# Mutating a nanobody against a Rhizobium RpfG family phosphodiesterase

The target was a response regulator RpfG family c-di-GMP phosphodiesterase from Rhizobium, possibly just one domain of it.

Target sequence: MSKEHSEQPVVLVVEDEYLLAFDLADSLGDRDLIVLGPAPTIAQALSLIAETDEIDCAILDVSIKGEMVFPVAEALSERGIPFVFTTGYEKSVFGERFSDIEVYSKPLDIERVTTEISTLAHDHCVKRGHA

Starting nanobody, numbered sequentially along the chain: EVQLVESGGGLVQPGGSLRLSCAASGFDISKDLMSWVRQAPGKGLEWVATIYGEEGEIDYVDSVQGRFTISRDNAKKSLYLQMNSLRAEDTAVYYCARFRLSYDLDEDNNYKRGQGTLVTVSS

Modelled complex:
């Protein structure tokens, strides 16, 4: 078996609150997932997406340093990478864009979010291993 | 294998200074996001400071801004936290943490946290 993309799915975290990123990383790591990031800016997130072939899932904070994360969501969608949003905002800020994407309100239930992420990431990782 | 070893903790009076060190091995410290986090007795983890990217972008939690300085020495593979004007509420175990900002199949890509070093600020 090839070891190059083997057993550990890769999860991108786009988050400018480092304490939350640390809590997510602990929970994701306990689930045998590789954490990429946190990417604290839109530009860093887009750079990571462009430079990394093996991203299996992402957690996106809707607002990163005062900017909306939607360009990152578009880049992930173009690559077929599943993702969820986290937000401290009221739901009305989303409009109809990304209406099918799961949104988790802050303060997060870390275990609930990382359970969903683990499922999405493993499913994507299996699909890329079949190629 | 990625390893992080913190040192430099100790007992210090309020208003004093300490410099924490984190020796990193098994990865390129300049390519990742490196953080200091802390845990006060009986409390949860708190983020303190982060340095990341080739130009060394830095963020601090508000409560340490102006008192603490994070830095790194890429040649020595070391992360530092200079802590000045220490207060009783800075008492904690301080951990060095590594987050990935690149993915390399030839490296250990896991998030890592060291064992910690205790800082006690008491008169």

All structures and binding outcomes here were predicted in silico by a model assessing the interface, and none was measured.

## S102W

S102W, in the binder's CDR3 loop, was predicted to be neutral. Serine only grazed target L36 and L48, and the much larger tryptophan did no more. The starting design remained the parent, the best design so far.

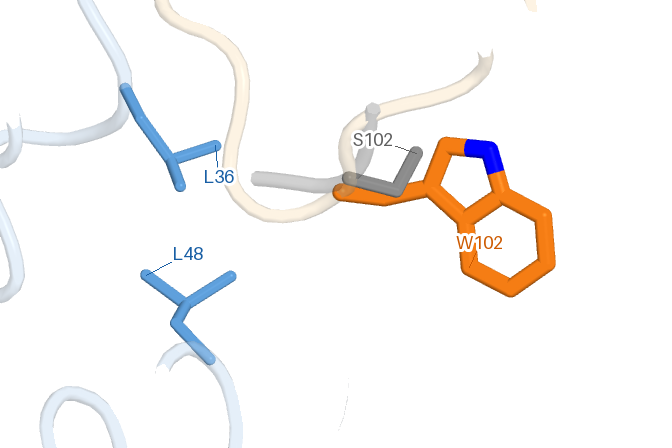
S102W, with the old side chain in gray, the new one in orange and target L36 and L48 in blue. Throughout, dashed lines are the polar contacts of just the one model drawn; the description keeps to bonds found in a majority of the models.

## Y52W+Y111I

Y52W+Y111I was predicted to be beneficial and became the parent. In CDR2, tryptophan kept the tyrosine's contact with target P40 and also reached K65. In CDR3, isoleucine still lay against target A25 and D26 and added F22. A broader ring and a branched hydrophobic side chain plausibly fitted these surfaces better, though their contributions could not be separated.

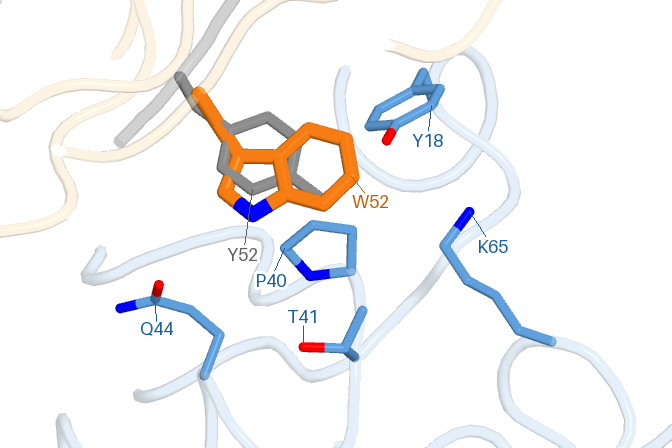
Y52W beside target Y18, P40, T41, Q44 and K65.

## L101Q

The prediction for L101Q in CDR3 was beneficial, and the mutation was carried forward. Leucine had simply rested against target G37 and Q44. Glutamine hydrogen-bonded to Q44 and to the backbone of G37 and P38, suggesting that its amide satisfied polar groups that leucine could only cover. Binder W52 also gained contacts with target T41 and Q44.

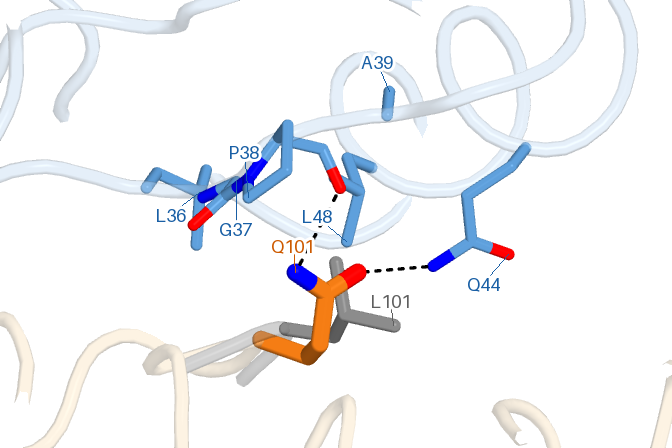
L101Q with target G37, P38 and Q44.

## D59N+Y103F

D59N+Y103F was predicted to be strongly deleterious and was dropped. In CDR2, D59 had formed a salt bridge with target K65 and a hydrogen bond to Y18, and uncharged asparagine kept neither. In CDR3, removing the tyrosine hydroxyl cost a hydrogen bond to target E54, and the ring left V10 and T52. Either set of losses could have mattered.

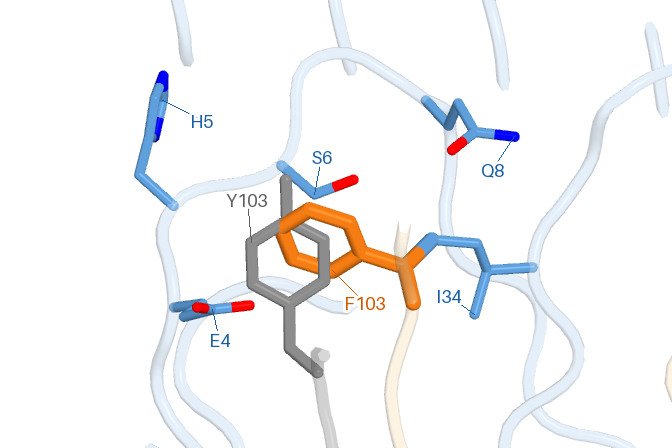
Y103F near target S6 and I34, with the old binder laid onto the new pose.

## L33V+Y103M+L105R

Together, L33V+Y103M+L105R had a neutral predicted effect, leaving the parent in place. In CDR1, the shorter valine held target Y18 but lost P40. In CDR3, methionine retained target V10 and I34, while arginine gave up the leucine's contacts with target E4 and S6. The hydrogen bond to target E54 vanished again, so it appeared dispensable, casting suspicion on D59N in the previous variant.

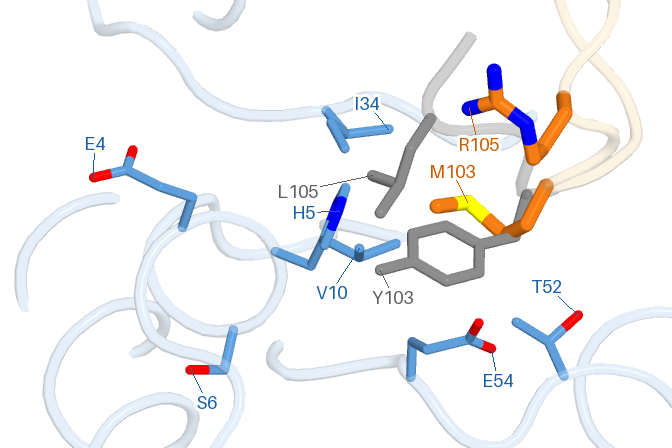
Y103M and L105R with target E4, S6, V10, I34 and E54.

## T50D+R100Y

T50D+R100Y was discarded after a strongly deleterious prediction. In the parent, CDR2 residue T50 touched target Y18, while CDR3 residue R100 lay against target I34 and shared a backbone hydrogen bond with G37. The variant could not be placed reliably on the target, so its contacts offered no explanation. Burying a charge beside target Y18 was one possible cost.

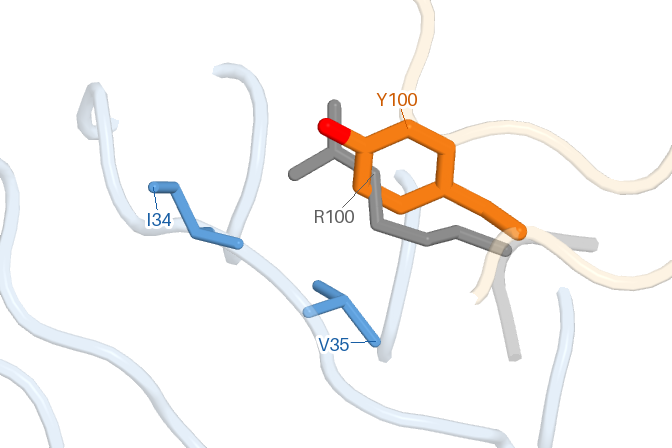
R100Y with target I34 and V35.

## Q101L+I111Y

Restoring two original residues with Q101L+I111Y was predicted to be highly deleterious, so the parent stood. Leucine could not make the glutamine's hydrogen bonds to target G37, P38 and Q44. Tyrosine gained one to target D26 but lost contact with F22. Binder N110 also let go of target L33 and I34, hinting at a wider disturbance of CDR3.

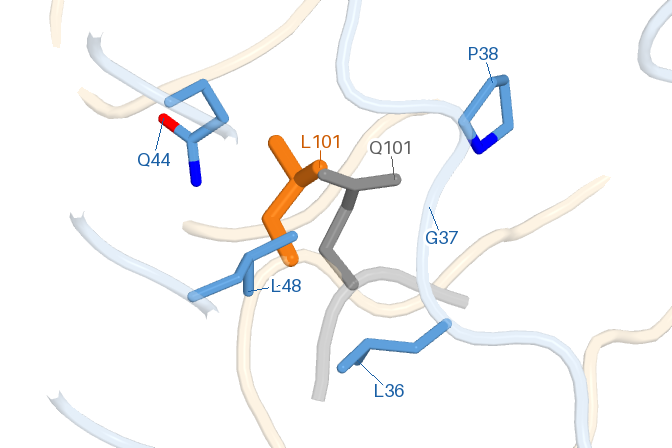
Q101L beside target G37, P38 and Q44.

## E54P+Y103L+E107S

E54P+Y103L+E107S earned a beneficial prediction, and all three mutations entered the parent. Leucine kept target V10 and T52 while shedding the tyrosine's contacts with S6, I34 and E54, so a compact hydrophobic residue seemed sufficient there. Binder positions 54 in CDR2 and 107 in CDR3 had no lasting contact before or after. The contacts did not explain the gain.

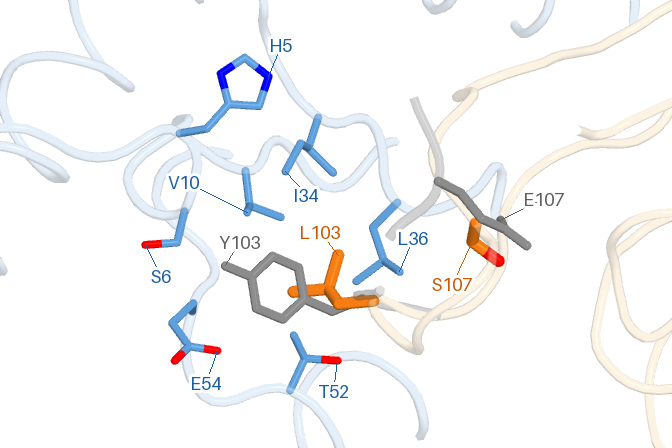
Y103L and E107S with target V10, I34, T52 and E54.

## S102N

S102N came out neutral in the prediction and was not kept. Asparagine, like serine, merely brushed target L36. Neighboring binder Q101 regained a hydrogen bond to the target G37 backbone, without evident benefit.

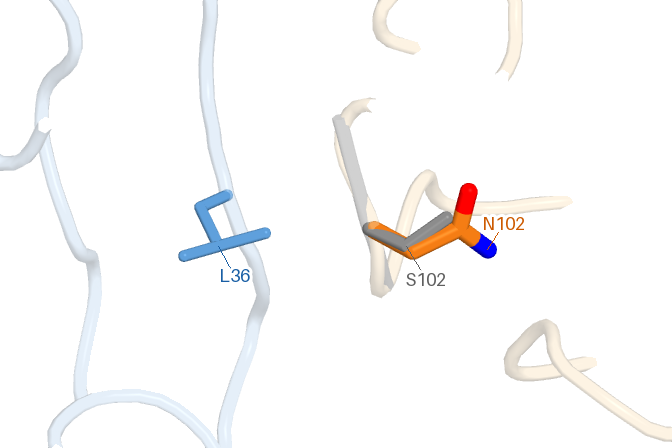
S102N next to target L36.

## Q101F+L103R+I111T

A large deleterious effect was predicted for Q101F+L103R+I111T, which was set aside. Phenylalanine stayed on target G37 but lost the hydrogen bonds to P38 and Q44, and the smaller, more polar threonine lost target F22. Arginine formed salt bridges with target E7 and E54, yet also approached the like-charged R128. Whichever mutation did the damage, the new salt bridges did not offset it.

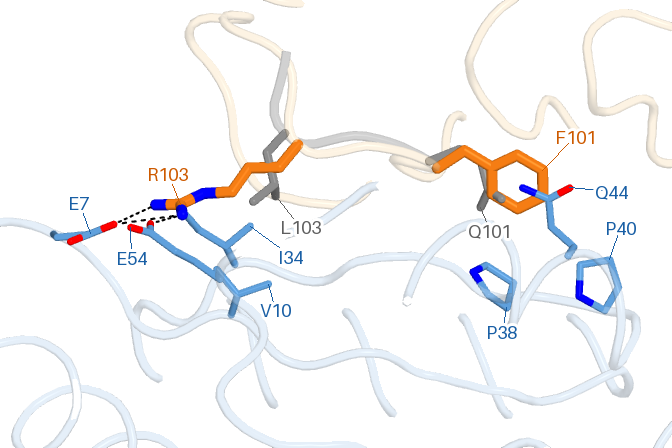
L103R and Q101F with target E7, V10, P38, Q44 and E54.

## I58T+Q101L+N109D

I58T+Q101L+N109D was predicted to be neutral, and the parent was retained. Binder positions 58 in CDR2 and 109 in CDR3 made no stable contact in either form. Leucine at 101 kept target G37 but lost the hydrogen bonds, while binder L33 picked up target P38. Glutamine's earlier advantage may have depended on its surroundings, or the other mutations may have compensated.

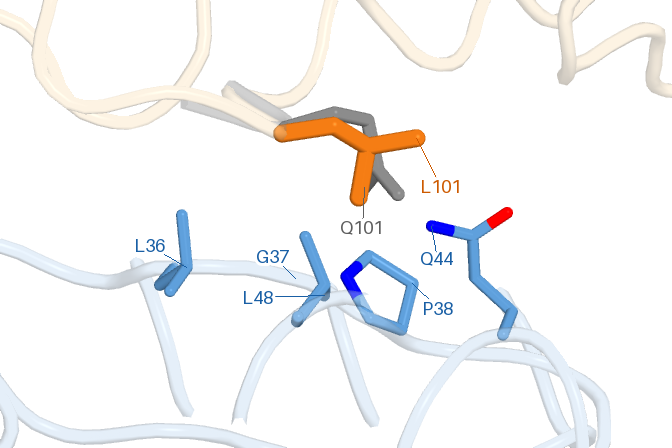
Q101L among target L36, G37, P38, Q44 and L48.

## L33F+L103I+N110F

The model rated L33F+L103I+N110F strongly deleterious, and it went no further. In CDR3, N110 had hydrogen-bonded to the backbone of target L33 and V35, whereas phenylalanine found no steady partner. Isoleucine at 103 traded target V10 and T52 for L48, and binder F33 added target F22 and P38. The pose shifted, and binder R100 lost its backbone bond to target G37. Extra bulk and lost polar anchoring were both plausible causes.

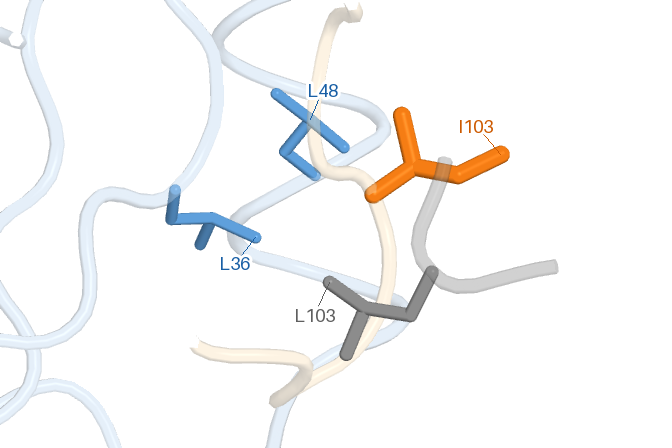
L103I near target L36 and L48, with the old binder laid onto the new pose.

## F99T+S102G

F99T+S102G, both in CDR3, was predicted to be markedly deleterious and was not adopted. The F99 ring had spanned target A21, F22 and P38, but threonine reached only the last two. Glycine at 102 skimmed target V35 and L36, and the backbone bond to target G37 passed from binder R100 to Q101. A smaller anchor and a more flexible backbone may have let the loop slip.

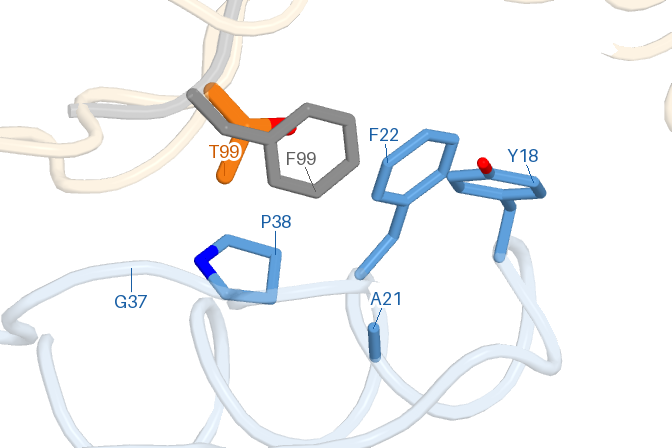
F99T facing target A21, F22 and P38.

## L33W

On its own, L33W in CDR1 was predicted to be strongly deleterious, so leucine stayed. Tryptophan kept target Y18 and P40 and added P38, so the contacts alone did not account for the drop. The large ring may have crowded a space better suited to leucine or valine.

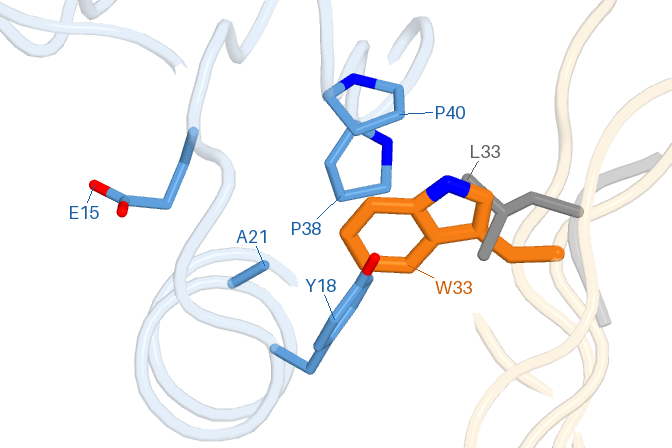
L33W among target Y18, P38 and P40.

## D59K+L103D

For D59K+L103D, the prediction was sharply deleterious, and the parent was unchanged. Reversing the charge at 59 removed the salt bridge to target K65 and the hydrogen bond to Y18, echoing D59N. Aspartate at 103 lost the leucine's packing against target V10 and T52 and brought a negative charge near E51, probably an unfavorable pairing.

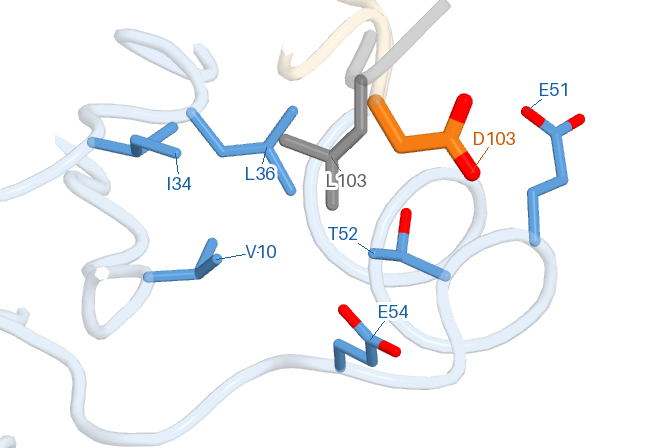
L103D with target V10, L36, E51, T52 and E54.

## Y52W+E54P+L101Q+Y103L+E107S+Y111I

The best design carried these six mutations, which together were predicted to be strongly beneficial relative to the start. Its interface was modelled with confidence.

Final sequence: EVQLVESGGGLVQPGGSLRLSCAASGFDISKDLMSWVRQAPGKGLEWVATIWGPEGEIDYVDSVQGRFTISRDNAKKSLYLQMNSLRAEDTAVYYCARFRQSLDLDSDNNIKRGQGTLVTVSS

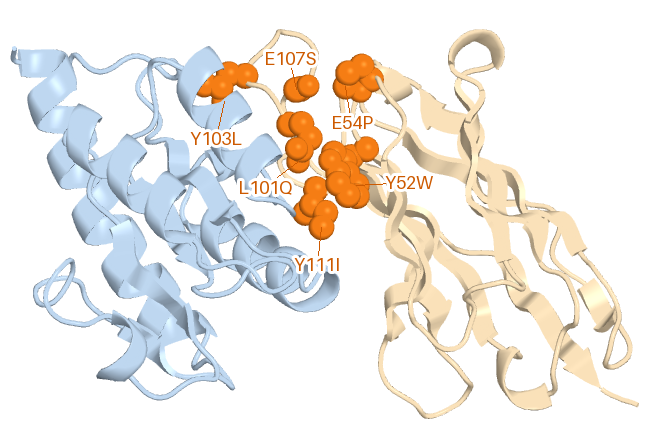
The final complex, with the target in pale blue, the binder in pale orange and side chains that differ from the start as orange spheres.

## What this target wanted from a binder

The predictions favored close hydrophobic packing along the target helix from Y18 to A25, supplied by binder L33, L45, W47, T50, F99 and I111, with W52 covering target P40 and T41. The preferred pattern was a modest aliphatic residue at binder position 33, aromatic rings at 52 and 99, and a branched hydrophobic residue at 111. At 103, leucine or methionine appeared sufficient against target V10.

They also favored specific polar partners. Binder D59 paired with target K65 and Y18, while the R100 backbone and the Q101 and N110 amides engaged the target backbone between L33 and P38. Glutamine at 101 helped when introduced alone, although leucine was tolerated in one combination. Enlarging binder S102 offered nothing.

The clearest thing to avoid was tryptophan at binder position 33. Replacing D59, F99 or N110, charging position 103, putting tyrosine or threonine at 111, and combining T50D with R100Y also accompanied large predicted losses, though always in variants with several mutations, so individual blame remained uncertain.